A nanobody against a bacterial polymer-forming cytoskeletal protein

The target was a bacterial polymer-forming cytoskeletal protein: MKKRDEINAFLGSNTEFEGKLSFAGTVRIDGRFKGEIYTEGTLIVGETALIESNVYVNHIVISGEIRGNIVAGKRIEIHAPGKVFGNIEAPAVVIDEGVIFEGNCRMTKPNQSEEQKLAVVR

The starting binder was a nanobody, numbered here sequentially along its chain: QWQLVESGGGLVQAGGSLRLSCTASGFTSRIPVMGWYRQTAGNEREWVAAINFGGTTNYADSVKGRFTISRDNAKNTVYLQMNSLKPEDTAVYYCAALHRSRDPDIGIRWYWGQGTPVTVSS

A model of the two together, with the target as the first chain:
């Protein structure tokens, strides 16, 4: 993995973009986005963001609103006041108190213990 | 071992059509996103189209209305129907798959085929 020589990008709260977003490294979105998001990196979704998109990332940190499906290769984190409407899939999922999540969650593993984390939480 | 095998490239007159195919094998689970990129000499690969497992499509503006992406999930095959071809579409076309690596430190990554050349003559 390369050190963070890559420029982090920022979509501000009064911006709107529609299309395909693809990037390396870390991008933060505080504005409105509609389309598809693909990255091997990290997406940070700020409290003011509205994302109407399928999202394919390694790591996503959500404090804003997403409408669409999320597949993460490593981790999904949803922090208050985050809202997610759609299905999520990742080997690790964190959903904080005060989050709205409506959809299905599938936790994936490279090995045989795919539902083990949910069972242990009890 | 995984493979992505493209076919269907060739030489065609402007205004003509070609259909590209790519069959994926050796992936241990469903492939969330398949798609097509293209590259001319001396330039970075340019995204062309993508389709997720559920059939949602997205296209680069330069091909919208002329190209159609589809997939057959039972055959793990993605297709690109290219109509109304222009000399500007001349490139090597690469099949791409977004899939989770078995190495948890890598997470999701793009997997690439070897490419199939397409030449559109005036």
């Amino acid at each position: 993995m390369k050190k963070r020589d890559e420029i982090n990008a920022f979509l501000g709260s009064n911006t709107e973009f529609e299309g395909k977003l693809s990037f390396a490294g870390t991008v933060r979105i505080d504005g409105r986005f509609k389309g598809e998001i693909y990255t091997e990196g990290t997406l940070i979704v700020g409290e003011t963001a509205l994302i109407e998109s399928n999202v394919y990332v390694n790591h996503i940190v959500i404090s804003g609103e997403i409408r669409g499906n999320i597949v993460a290769g490593k981790r999904i984190e949803i922090h208050a006041p985050g809202k997610v409407f759609g299905n999520i899939e990742a080997p690790a999922v964190v959903i904080d108190e005060g989050v709205i999540f409506e959809g299905n969650c599938r936790m994936t593993k490279p090995n045989q213990s795919e539902e083990q984390k949910l069972a242990v939480v009890r | 071992q995984w493979q992505l095998v493209e076919s269907g490239g060739g030489l065609v007159q402007a205004g003509g059509s070609l259909r590209l195919s790519c069959t994926a094998s050796g992936f241990t689970s469903r492939i969330p996103v398949m798609g097509w990129y293209r590259q001319t000499a001396g330039n970075e690969r340019e995204w062309v189209a993508a389709i997720n497992f559920g059939g949602t499509t997205n296209y680069a503006d330069s091909v919208k209305g002329r190209f159609t992406i589809s997939r057959d999930n039972a055959k793990n095959t993605v297709y690109l129907q290219m109509n109304s071809l222009k000399p500007e579409d001349t490139a090597v076309y690469y099949c791409a798959a977004l899939h989770r690596s078995r190495d948890p430190d890598i997470g999701i990554r793009w997997y690439w085929g070897q490419g199939t050349p397409v030449t559109v003559s005036s």

All structures and binding effects described below were computed, and none was measured.

There was reason to expect that N52E, in the binder's CDR2, left binding about as strong as before. Asn52 had formed a hydrogen bond with target Tyr56. The glutamate kept it, lay against the ring and also bonded to target Asn54. However, it brought a negative charge near target Glu36, and binder Ala50 lost contact with target Tyr38. These effects may have cancelled, and the starting design remained the parent.

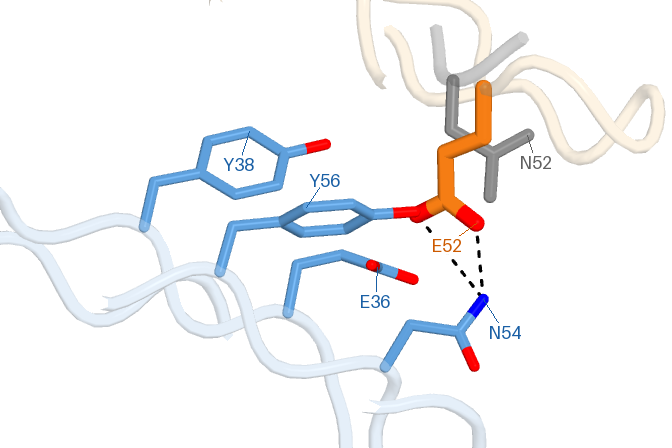
N52E is shown with the old side chain in gray, the new one in orange, and target Glu36, Tyr38, Asn54 and Tyr56 in blue. Each close-up shows one of several predicted models, with close polar atoms joined by dashes; the text goes by what most predictions agree on, which may be fewer bonds.

For R102P+D105E, in CDR3, the predicted verdict was a gain. Neither arginine nor proline at position 102 made lasting contact with the target, and Glu105 kept the backbone hydrogen bond that Asp105 had made with target Lys74. The contacts did not explain the gain, and neither replacement could be credited alone. The double mutant became the parent.

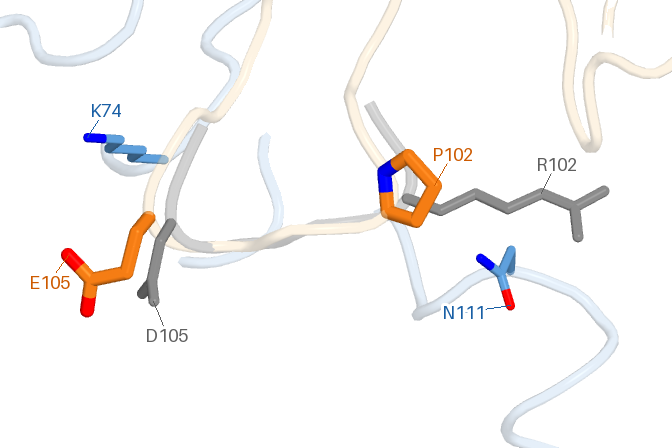
R102P+D105E is shown with target Lys74 and Asn111.

With R100P, also in CDR3, modelled binding worsened. Arg100 had rested against target Thr108, whereas the mutant could not be placed reliably on the target. Proline removes the long side chain and restricts the backbone, and either change might have unsettled the loop. Arg100 was retained.

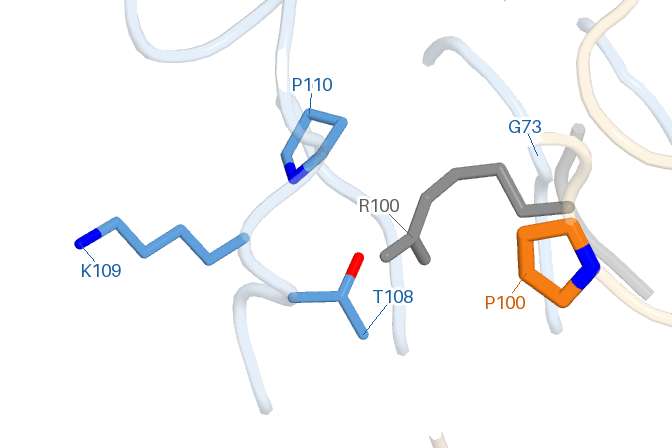
R100P is shown with target Gly73, Thr108, Lys109 and Pro110.

The CDR3 replacement L98N was expected to make binding much weaker. Leu98 had packed against target Tyr56, and no dependable complex emerged with asparagine. Since the two side chains are of similar size, the large loss suggested that the tyrosine ring needed a nonpolar partner here. The parent was unchanged.

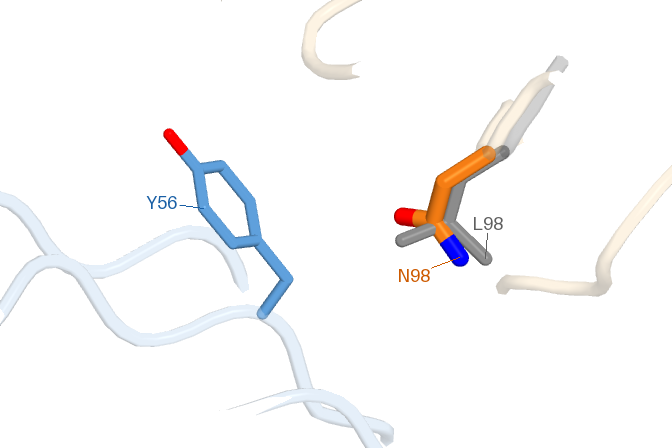
L98N is shown with target Tyr56.

The computed verdict on N52V was a loss. Valine's side chain could not make the hydrogen bond that linked Asn52 to target Tyr56, and the mutant's binding mode was uncertain. Together with the tolerance of glutamate, this pointed to a need for a polar group at position 52. Valine was not adopted.

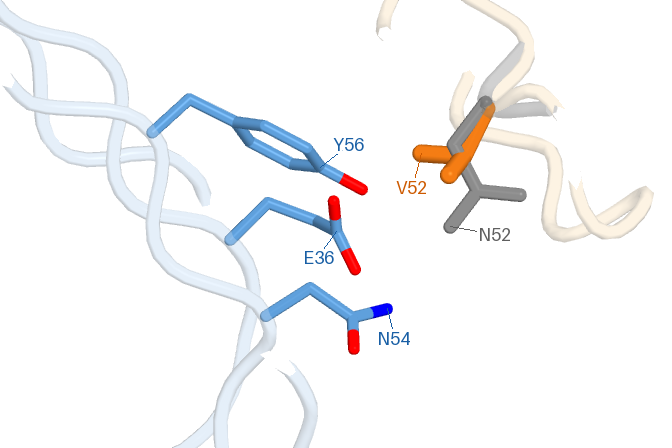
N52V, laid onto the parent's pose, is shown with target Glu36, Asn54 and Tyr56.

When the same position received N52L, predicted binding worsened greatly. Leucine resembles asparagine in shape but likewise offers no hydrogen bond to target Tyr56, and the mutant found no convincing placement. This supported the case for polarity, although the contacts did not show why leucine fared worse than valine. Asn52 stayed.

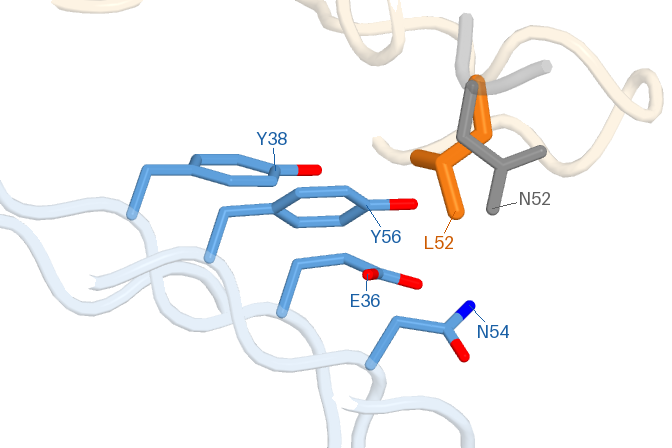
N52L is shown with target Glu36, Tyr38, Asn54 and Tyr56.

There was reason to expect that P104L, in CDR3, weakened binding. Pro104 had only grazed target Lys74, yet the mutant lacked a well-defined bound position. So slight a contact hardly accounted for the loss, and the proline ring may instead have helped to hold the loop's shape. The parent kept it.

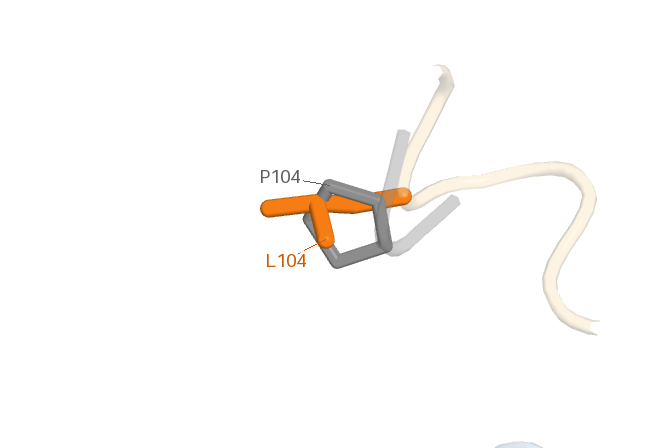
P104L is shown with no target residue near enough to be drawn.

For R100F, the predicted verdict was neutral. Phenylalanine preserved the arginine's contact with target Thr108 and extended to target Val71 and Gly73, while binder Thr28 gained a contact with target Gln112. Position 100 thus appeared to accept a large uncharged side chain where it had not accepted proline. The wider contact brought no clear advantage, and the replacement was not carried forward.

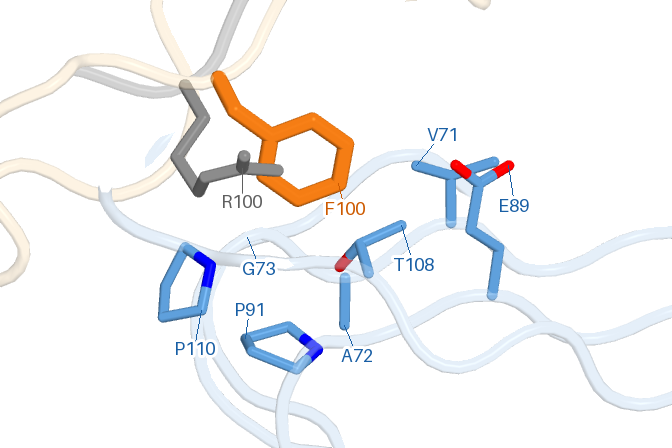
R100F is shown with target residues including Val71, Gly73, Glu89 and Thr108.

With I106V, in CDR3, modelled binding held. Ile106 had made a backbone hydrogen bond with target Asn58, whereas valine only brushed that residue and target Lys74. Neither the bond nor isoleucine's extra carbon seemed essential. The parent retained isoleucine.

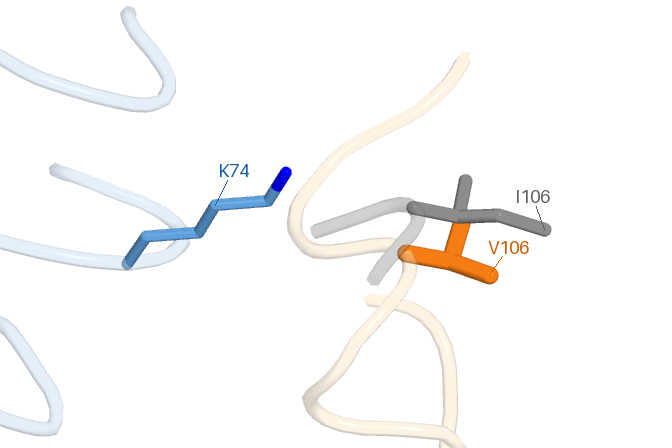
I106V is shown with target Lys74.

The CDR1 replacement V33I was expected to make binding weaker. Val33 lay against target Tyr56 in the parent, and the mutant gave no trustworthy arrangement of the two proteins. Isoleucine is also nonpolar and branched but is one carbon larger, so the space beside the ring may already have been filled. Val33 was kept.

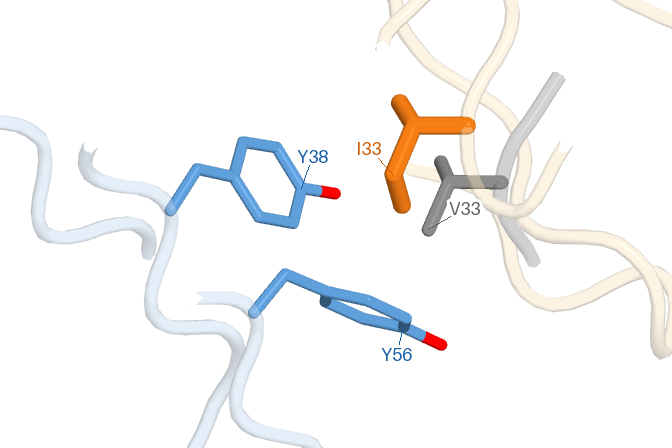
V33I is shown with target Tyr38 and Tyr56.

The computed verdict on R30N+I106R, spanning CDR1 and CDR3, was a loss. Binder Arg30 had formed a salt bridge with target Glu89, despite lying near the positive target Arg106, and binder Ile106 had bonded through the backbone to target Asn58. The mutant could not be positioned with confidence. Removal of the salt bridge was a plausible cause, but so was a new positive charge near target Lys74, and the two could not be separated. Neither replacement was kept.

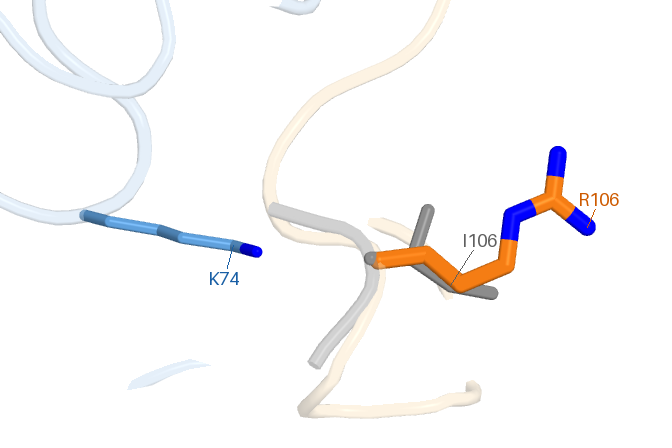
I106R is shown with target Lys74.

When the binder's CDR2 received N58L, predicted binding improved. The binder's Asn58 had made only marginal contact with target Glu36 and Tyr38, while leucine settled against target Lys20 and Glu36. Both are charged at their tips but have hydrocarbon stems, which probably offered leucine a suitable surface. This mutant became the parent.

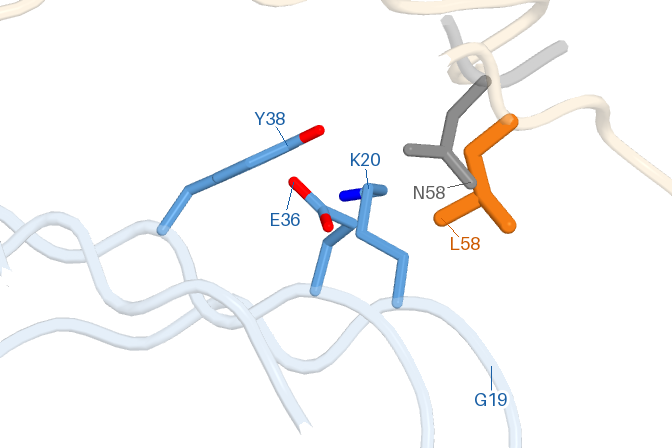
N58L is shown with target Gly19, Lys20, Glu36 and Tyr38.

There was reason to expect that P32L, in CDR1, strengthened binding. Pro32 had touched target Tyr56, and leucine reached both that ring and target Val71. Elsewhere, binder Asn52 gained a hydrogen bond to target Glu36, and binder Arg100 and Ile108 met target Gly73 and Val71, respectively. Binder Ile106 lost its backbone bond to target Asn58. Fuller coverage of a nonpolar patch was a likely source of the gain, and Leu32 was carried forward.

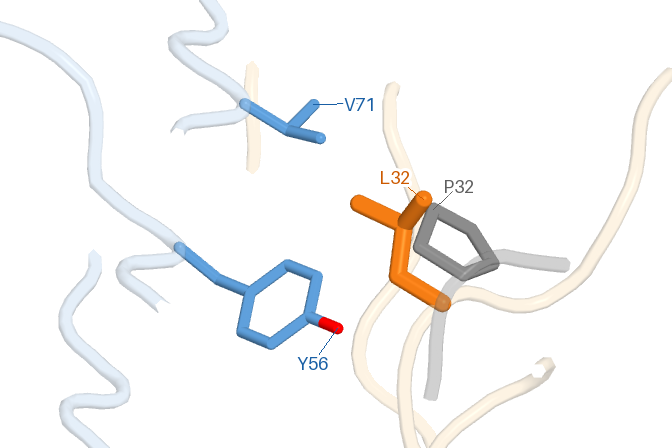
P32L is shown with target Tyr56 and Val71.

For R100K, the predicted verdict was neutral. In this parent, Arg100 lay against target Gly73 and Thr108. Lysine contacted target Val71 and Gly73, formed a salt bridge with target Glu89 and hydrogen-bonded to target Thr108, while binder Pro104 met target Pro91. As with phenylalanine, a different large side chain seemed to serve about equally well, despite the added contacts. Arginine remained.

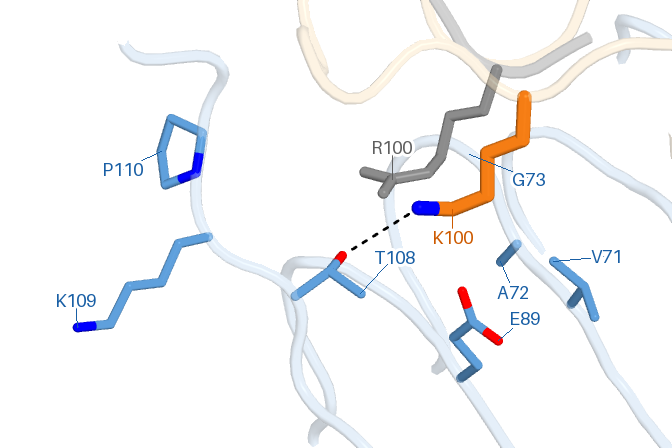
R100K is shown with target residues including Val71, Gly73, Glu89 and Thr108.

With F53D, in CDR2, modelled binding improved. Phe53 had had no persistent partner on the target, whereas aspartate lay against target Tyr56 and formed a hydrogen bond with it, presumably at the hydroxyl group. Binder Arg100 exchanged its packing against target Gly73 and Thr108 for hydrogen bonds to the backbone of target Ala72 and Gly73. Binder Ile106 recovered its bond to target Asn58, and binder Ile108 left target Val71. The new hold on the tyrosine probably helped, though these shifts may also have contributed. The replacement was kept.

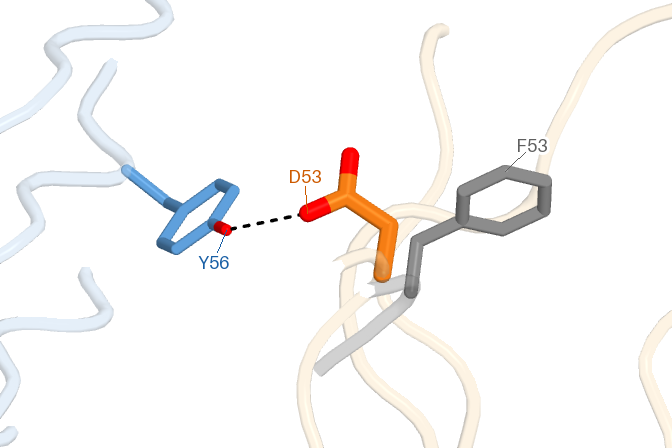
F53D is shown with target Tyr56.

The best design carried P32L+F53D+N58L+R102P+D105E. Its interface was modelled with confidence, and it was predicted to bind far better than the starting nanobody.

Its sequence was: QWQLVESGGGLVQAGGSLRLSCTASGFTSRILVMGWYRQTAGNEREWVAAINDGGTTLYADSVKGRFTISRDNAKNTVYLQMNSLKPEDTAVYYCAALHRSPDPEIGIRWYWGQGTPVTVSS

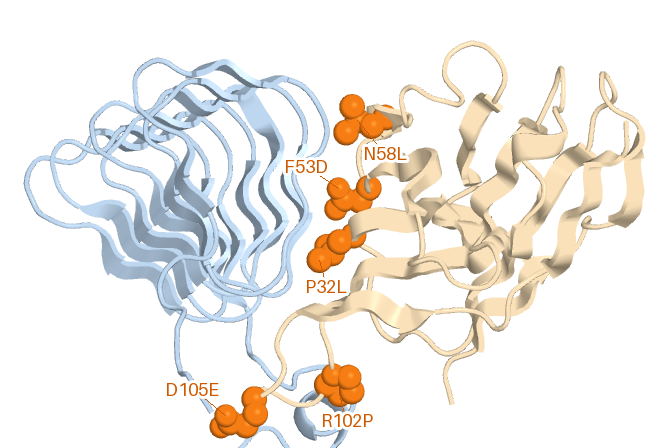
The whole final complex is shown with the target in pale blue, the binder in pale orange, and the side chains that differ from the start as orange spheres.

Overall, the predictions favored a binder that surrounded target Tyr56 with both nonpolar and polar groups. Leucines at binder positions 32 and 98 and a compact valine at 33 supplied the packing, while aspartate at 53 and a hydrogen-bonding side chain at 52 supplied the polar contacts. Leucine was also favored at binder position 58, against target Lys20 and Glu36. Position 100 accepted arginine, lysine or phenylalanine, and Pro102 and Glu105 were favored as a pair, for reasons the contacts left open.

Other contacts were present in both the first and the final model but were never tested singly. Binder Arg30 paired with target Glu89, binder Trp47 covered target Lys20, and binder Ala50 and Trp110 met target Tyr38. Binder Ile108 and Trp110 made backbone hydrogen bonds with target Asn58 and Glu40, respectively.

The predictions disfavored valine or leucine at binder position 52, polar asparagine at 98, added bulk at 33, proline at 100, leucine in place of Pro104, and the combination R30N+I106R.